A binder at this site faces a mixed chemical problem: exposed nonpolar side chains lie among charged and polar ones, and it has to cover the former without stranding the latter. The target is the mannitol-specific phosphotransferase enzyme IIA component from Bacillota, and the binder is a nanobody. All structures and outcomes here are computed, and none is confirmed by experiment.

Target sequence: MGLFHKTRDRPVLEDLHIYFVCDAGMGSSAMAASQLQKKLKAHGIICRVKNCAIDEVPEDAQILVSHSNFTQRIQKQFPDVRCYSVQGFMNDEEYEQIVEDIMIFRKKKEEKKNNILEKSNIMLNCHADSSDEAIIAMGKLLKASGYIEEGYIQGMLNRDHSLTTYIGNDIAIPHGEYEVKDCVKKTGIAVMIYPEGIKWADGNVRIVIGIAAKNDDHMAILANIAEKLGEMEMVEKVVTGDVDTIYDILAGDVE

Starting nanobody: QVQLQESGGGLVQAGGSLRLSCAASGGTFSDYAMGWFRQAPGKEREFVAASGRSGGSTYYADSVRGRFTISRDNAKNTVYLEMNSLKPEDTAVYYCAATRDWWFLSLIPSQYAFWGQGTQVTVSS

Structure prediction before any mutation:
């Protein structure tokens, strides 16, 4: 029995919006876009690379690639967009350099996203005799990690007492009530694993995920947690996993 | 304490549009984050969309992103769900829900303390 819905209708493409930019009517740019897409796929990046005319570049473009003949015009029209140029549409070495730069850009984007959950804030083999004890332990971890001020901890207890933060599948998500929102210093998530379980409301909790949030920065990780831990097989992998395994499951490696 | 009432459901053909409304009473509406959930027969209730207290933060289920828009009018104590490009799989009872969590645009039904009675949406092929 899962309390989470599953929303996977098809394979998820990465959110990379890459356009090969040309003058209208250049068919070779479609071949170049396809070549770049193939090379990205060979390096594990599943995204669409489209070709378009310079005047048709969408607002959501993150990366532009063009023949060097158009570079100055493109940089002038799109000064805040990451741009690459190639001397030849069939120059394999140039495309490999572009792919390597995209991999670095992607990695930096993922590292910024993953700062909300740090490996040092995943604690294994925890023990608690009650939900309150586990909430206090989580509060102390969040405080020591710089996410909250002391007053948040009582707010976490108050929040759980008003409406349980047990969400099923052996998981609880203690977080502070509204009245302590100003005790949050920065957004962060921490994980404590209780192999022996803790009686918590109507269930037995083995995974405690503490949440301190100032804004929506945590939503992508929370959505991934809800998707992944909707399956009890994955819950068991988290409960029995090491820090690296837990981090990979929770922090957004989709596999 | 807060009471929620949905309206605006009905029968619509695939590709059509509907606008759901959820009127809130009995509390301070601006204290609540609001969510829309749906439940098809024989399935568990699933997240659709959520709006933070001010309306500046929104989040959507992947299955509705780009088709549905949540908004709120704090002067009228009302949250809306504009549904476009409707598909037969959108057929469900749609529920409005409220929580006092300020930061939490929750995907999880158990984290919402107050619920409406629901409004039926049926999308025919």
């Amino acid at each position: 029995m899962g309390l989470f819905h599953k929303t996977r209708d098809r394979p998820v493409l990465e959110d990379l919006h890459i356009y090969f930019v040309c003058d209208a009517g250049m068919g070779s740019s479609a071949m170049a876009a396809s070549q770049l897409q193939k090379k990205l796929k060979a390096h594990g990046i599943i995204c669409r690379v489209k070709n378009c005319a310079i005047d048709e570049v969408p607002e959501d473009a993150q990366i532009l690639v063009s023949h060097s003949n158009f570079t100055q015009r493109i940089q002038k029209q799109f000064p805040d967009v990451r741009c690459y140029s190639v001397q030849g549409f069939m120059n394999d070495e140039e495309y490999e350099q572009i792919v390597e730069d995209i991999m670095i850009f992607r990695k930096k984007k993922e590292e910024k996203k993953n700062n909300i959950l740090e490996k040092s804030n995943i604690m294994l083999n925890c023990h608690a005799d009650s939900s309150d004890e586990a909430i206090i332990a989580m509060g102390k971890l969040l405080k020591a990690s710089g996410y909250i001020e002391e007053g948040y901890i009582q707010g976490m207890l108050n929040r759980d007492h008003s409406l349980t933060t047990y969400i099923g599948n052996d998981i609880a998500i203690p977080h502070g009530e509204y009245e302590v929102k100003d005790c949050v210093k920065k957004t962060g998530i921490a994980v404590m694993i209780y192999p022996e379980g803790i009686k918590w409301a109507d269930g037995n909790v083995r995974i405690v995920i503490g949440i301190a949030a100032k804004n929506d920065d945590h939503m992508a990780i929370l959505a991934n947690i809800a998707e992944k831990l909707g399956e009890m097989e994955m819950v068991e992998k988290v409960v029995t996993g090491d820090v690296d395994t837990i981090y990979d499951i929770l922090a957004g490696d989709v596999e | 304490q807060v009471q929620l009432q949905e309206s605006g459901g009905g029968l619509v053909q695939a590709g059509g549009s509907l606008r759901l409304s959820c009127a809130a009473s009995g509390g301070t509406f601006s204290d609540y984050a609001m969510g829309w959930f749906r439940q098809a027969p024989g399935k568990e209730r699933e997240f659709v969309a959520a709006s933070g207290r001010s309306g500046g933060s929104t989040y959507y289920a992947d299955s509705v992103r780009g088709r549905f828009t949540i908004s709120r009018d704090n002067a009228k104590n009302t949250v809306y769900l504009e549904m476009n490009s409707l598909k037969p799989e959108d057929t469900a009872v749609y529920y409005c829900a409220a929580t006092r969590d300020w930061w939490f645009l929750s995907l999880i039904p158990s984290q919402y303390a107050f619920w409406g009675q629901g409004t039926q949406v049926t999308v025919s092929s």

Numbering runs sequentially along each chain, without an antibody scheme. Each round makes substitutions in the nanobody and compares the result with the working design, the best so far.

Q: In CDR3, Phe104 rests on target Ile173, and Ile108 on target Ile167. Do leucine in place of Phe104 and glutamate in place of Ile108 compromise binding?

A: Yes, predicted binding is severely compromised, and both are dropped. No reliable pose emerges. A charge beside isoleucine may be costly, as may losing the ring, but the two effects cannot be separated.

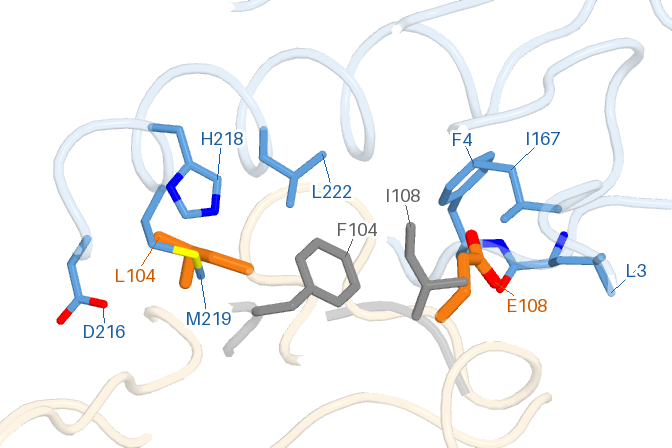
Leucine at 104 and glutamate at 108 near target Ile167, His218 and Met219, with old side chains gray, new ones orange and target residues blue. In every panel, a dashed line is a polar contact in that particular model; only those that persist from model to model count as bonds in the text.

Q: Leu105 in CDR3 lies against target Met219. Would asparagine in its place strengthen the grip?

A: No, the modelled grip is far weaker, so leucine stays. The variant finds no convincing placement, probably because a polar amide is a poor cover for methionine.

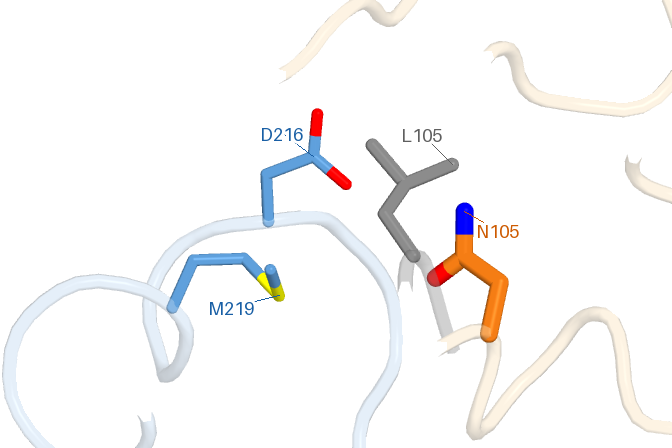
Asparagine in place of Leu105, with target Asp216 and Met219.

Q: Tyr112 in CDR3 only grazes target Leu163. Does serine in its place give the target a stronger partner?

A: No, a much weaker one is predicted, and tyrosine is kept. The complex becomes uncertain. So faint a contact does not explain this; the ring may support the loop itself.

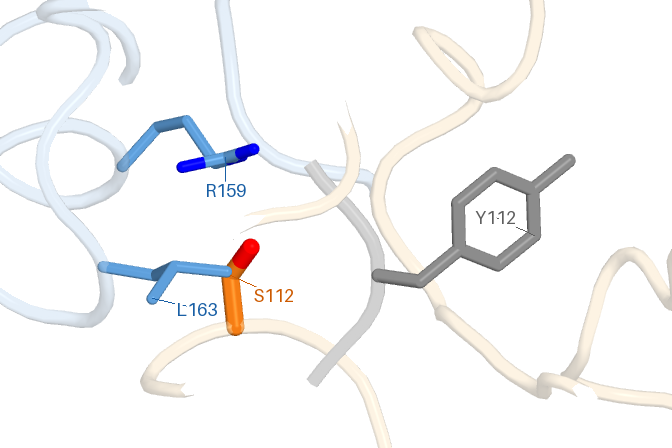
Serine in place of Tyr112, with target Arg159 and Leu163.

Q: Tyr59 in CDR2 leans on target Met219. Tell me if valine in its place compromises binding.

A: Yes, heavily, according to the prediction, so Tyr59 remains. No dependable pose is found. Valine is probably too short to replace an aromatic face against methionine.

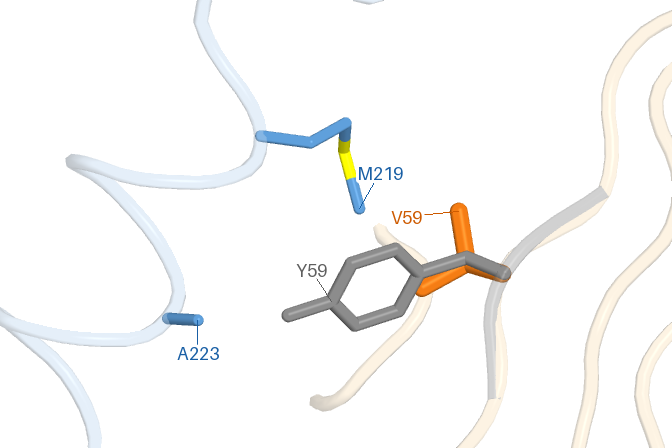
Valine in place of Tyr59, with target Met219 and Ala223.

Q: Pro109 in CDR3 has no consistent contact with the target. Would isoleucine in its place tighten the hold?

A: No, the computed hold is plainly weaker, and proline is retained. The variant's placement is unclear. Contacts offer no explanation, though proline's restricted backbone may help shape the loop.

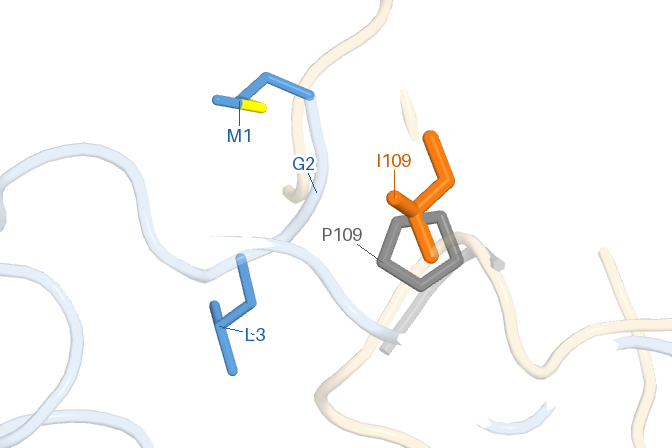
Isoleucine in place of Pro109, with target Met1, Gly2 and Leu3.

Q: Gly52 in CDR2 makes no lasting target contact, while Leu107 in CDR3 touches target Ala223. Could you check whether lysine in place of Gly52, with valine in place of Leu107, makes a stronger partner?

A: Yes, a stronger one is predicted, and it becomes the working design. The pose shifts. Lys52 forms a salt bridge with target Asp216, and Val107 meets target Leu222 and Ala223. The binder's Trp103 gains contact with target Glu177 and a hydrogen bond to the backbone of target Gly176, while the backbone of its Leu105 bonds to target His218. The charge pair plausibly helps, but this round cannot divide the credit.

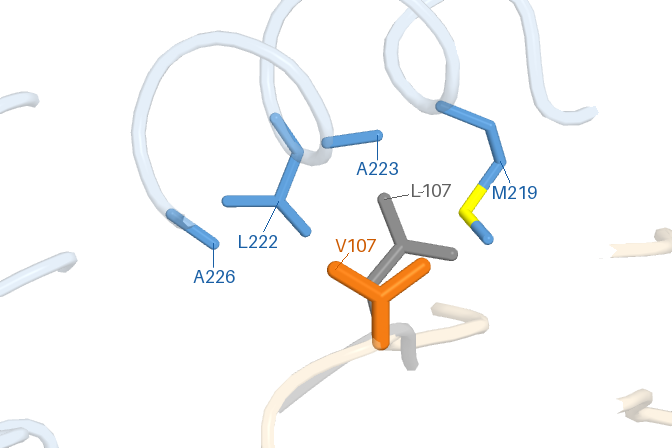
Valine in place of Leu107, with target Met219, Leu222, Ala223 and Ala226.

Q: Leu105 covers target Met219 and bonds through its backbone to target His218. Gln111, also in CDR3, hydrogen-bonds to the target's Arg159 and Thr164 backbone and touches its Ile167 and Ile173. Do asparagine in place of Leu105 and glycine in place of Gln111 compromise binding?

A: Yes, modelled binding falls sharply, and neither is kept. There is no trustworthy pose. Glycine cannot make glutamine's side-chain bonds, but Asn105 was already damaging alone, so glycine's share is unknown.

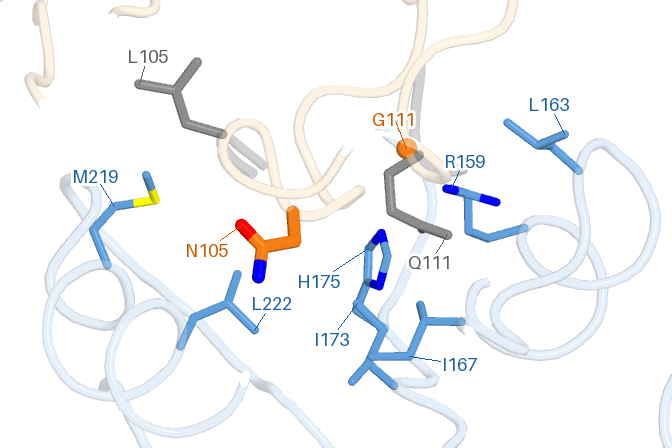
Asparagine at 105 and glycine at 111, with target Arg159, Ile167, Ile173 and Met219.

Q: In CDR3, Trp103 bonds to the target's Gly176 backbone and lies along its Glu177 and Tyr178, while Ser106 brushes target Met219 and Leu222. Would leucine in place of Trp103 and valine in place of Ser106 strengthen the grip?

A: Yes, predicted binding strengthens, and both join the working design. The pose moves again. Leu103 nestles against target His175, Ala213 and His218, with a backbone hydrogen bond to the last, and Val106 contacts target Pro11 and Met219. The binder's Phe104 loses target His175, Ile211 and His218. Its Arg53 reaches target Tyr178 and its Ala61 target Asp9, although its Glu46 also nears that like-charged aspartate. Better nonpolar fit may explain the gain, which belongs to the pair.

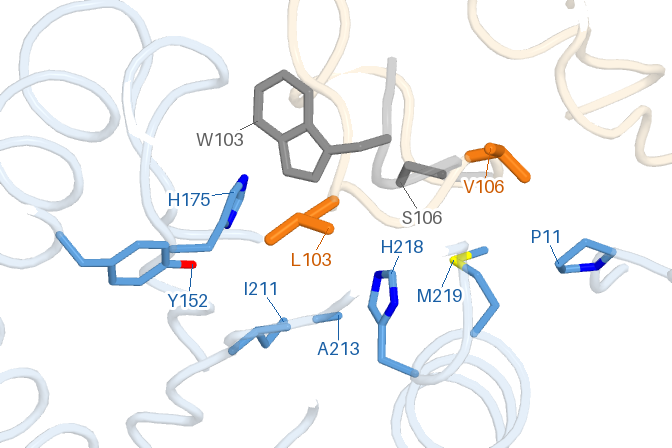
Leucine at 103 and valine at 106, with target Pro11, His175, Ala213, His218 and Met219.

Q: Thr58 in CDR2 skims target Val12 and Leu13. Asp101 in CDR3 makes a salt bridge with target Arg159 and a hydrogen bond to target His175. Do serine in place of Thr58 and histidine in place of Asp101 give a stronger partner?

A: No, a far weaker one in the prediction, so both are discarded. No clear docking results. The lost negative charge is the likelier cause, though serine may contribute.

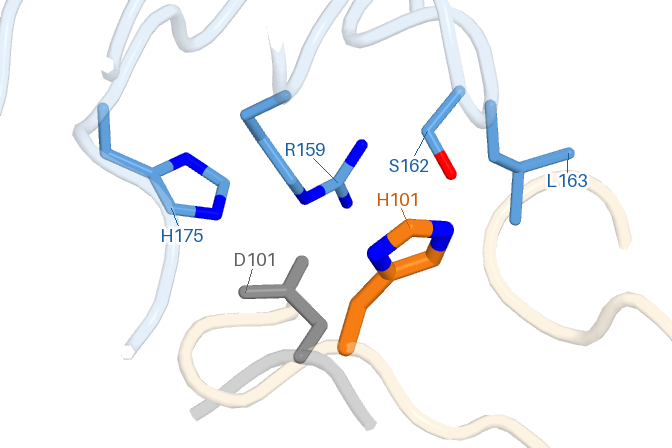
Histidine in place of Asp101, with target Arg159, Leu163 and His175.

Q: Asp101 again pairs with target Arg159 and His175. Tell me if leucine in its place, on its own, compromises binding.

A: Yes, predicted binding suffers greatly, and aspartate stays. The pose is again unreliable. Leucine is similar in shape but offers no charge or side-chain hydrogen bond, suggesting that this spot needs the carboxylate, which histidine also lacks.

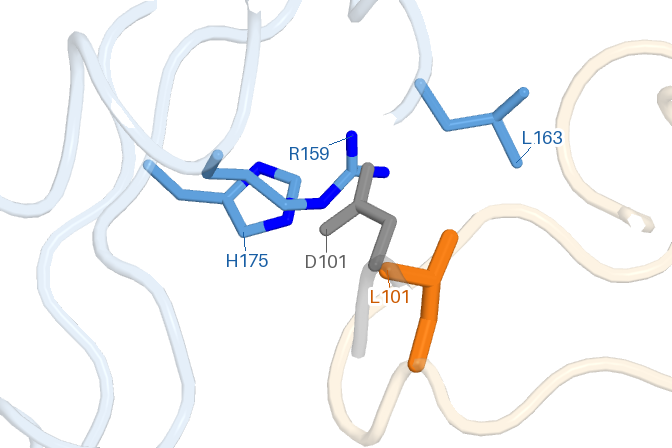
Leucine in place of Asp101, with target Arg159, Leu163 and His175.

Q: Tyr112 and Ala113 in CDR3 each make only glancing contact with target Leu163. Would arginine in place of Tyr112 and valine in place of Ala113 improve the grip?

A: No, the computed grip weakens drastically, and neither is adopted. No credible pose appears. Contacts explain little here. Both replacements tried at 112 remove the ring, consistent with a structural role, but valine may also be responsible.

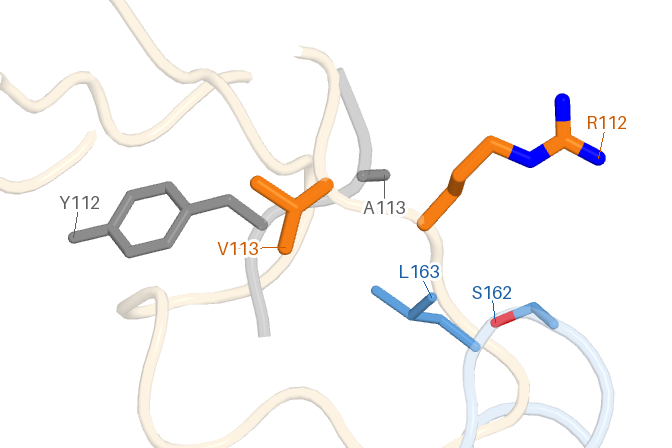
Arginine at 112 and valine at 113, with target Ser162 and Leu163.

Q: Ser57 in CDR2 hydrogen-bonds to target Asp216. Could you check whether asparagine in its place gives a stronger partner?

A: Yes, it is predicted to, and Asn57 enters the working design. It keeps the bond to target Asp216 and adds contact with target Leu13. The longer side chain apparently covers more surface while still donating a hydrogen bond.

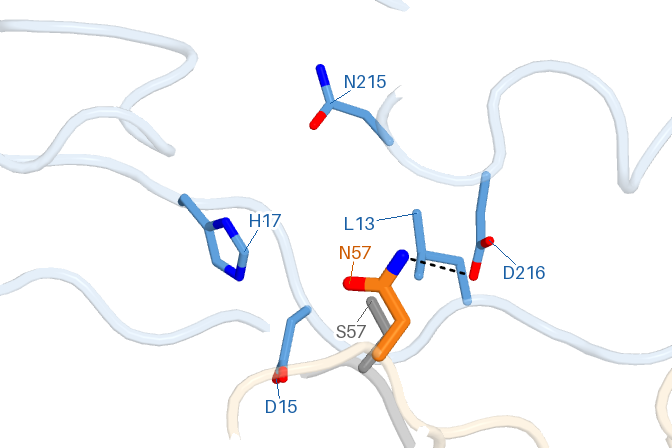
Asparagine in place of Ser57, with target Leu13, Asn215 and Asp216.

Q: Ile108 sits against target Phe4 and Ile167. Does leucine in its place compromise binding?

A: No, predicted binding is about the same, and without a gain isoleucine stays. Leu108 keeps target Ile167 but loses Phe4. The binder's Gln111 loses its bond to the target's Thr164 backbone, while its Arg65 gains one to the target's Gly44 backbone. A similar nonpolar side chain seems sufficient.

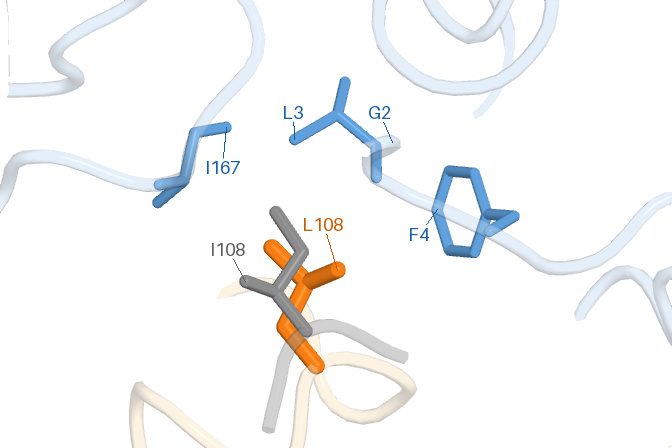
Leucine in place of Ile108, with target Phe4 and Ile167.

Q: Lys52 forms a salt bridge with target Asp216. Would glycine in its place, as in the starting nanobody, strengthen the grip?

A: No, the modelled grip is far weaker, so lysine stays. No settled pose remains. This isolates Lys52 and suggests that the present interface depends on its charge pair.

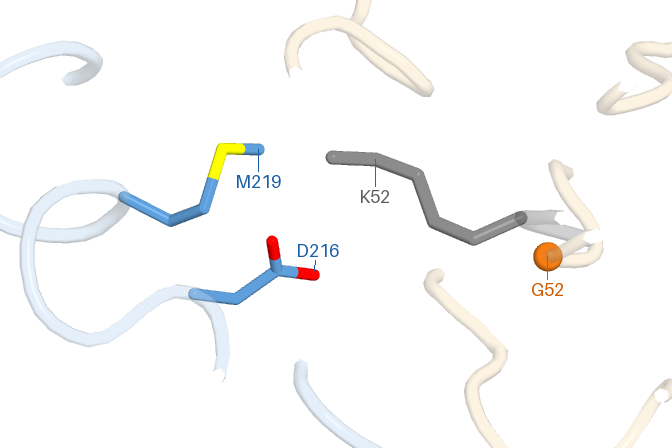
Glycine in place of Lys52, with target Asp216 and Met219.

The best design overall comes from round 12 and carries Lys52, Asn57, Leu103, Val106 and Val107. Its interface is modelled with confidence, and its predicted binding is far better than the starting nanobody's.

Final nanobody: QVQLQESGGGLVQAGGSLRLSCAASGGTFSDYAMGWFRQAPGKEREFVAASKRSGGNTYYADSVRGRFTISRDNAKNTVYLEMNSLKPEDTAVYYCAATRDWLFLVVIPSQYAFWGQGTQVTVSS

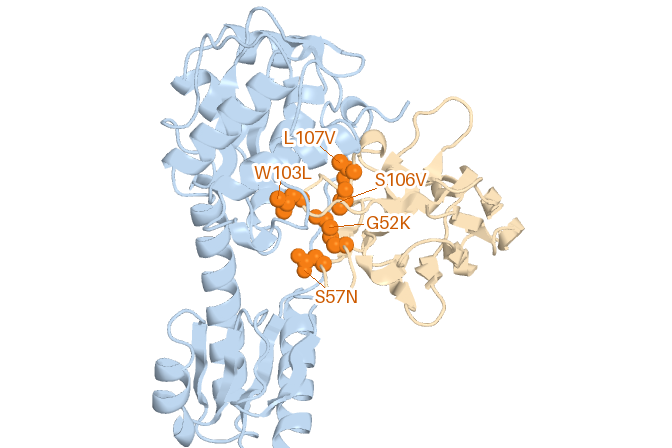
The final complex, with the target pale blue, the binder pale orange and side chains that differ from the start as orange spheres.

The predictions favor two charge pairs: binder Asp101 with target Arg159, and binder Lys52 with target Asp216. That aspartate also accepts hydrogen bonds from binder Asn57 and Tyr59, both of which touch target Leu13. Binder Gln111 bonds to the target's Arg159 and Thr164 backbone, and binder Thr58 and Tyr60 make backbone bonds to target Glu14 and Val12.

Elsewhere they favor nonpolar CDR3 side chains: Trp102 along target Tyr178, Leu103 by target His175 and His218, Leu105 on target Leu222 and Ala223, Val106 on target Met219, Val107 on target Pro11, and isoleucine or leucine at 108 on target Ile167. Of these, Leu103, Val106 and Val107 were only tested in pairs of substitutions.

The predictions argue against breaking either charge pair, putting a polar amide at binder position 105, or shrinking binder Tyr59. They also favor keeping binder Pro109 and Tyr112, which seem to matter despite making little or no contact with the target.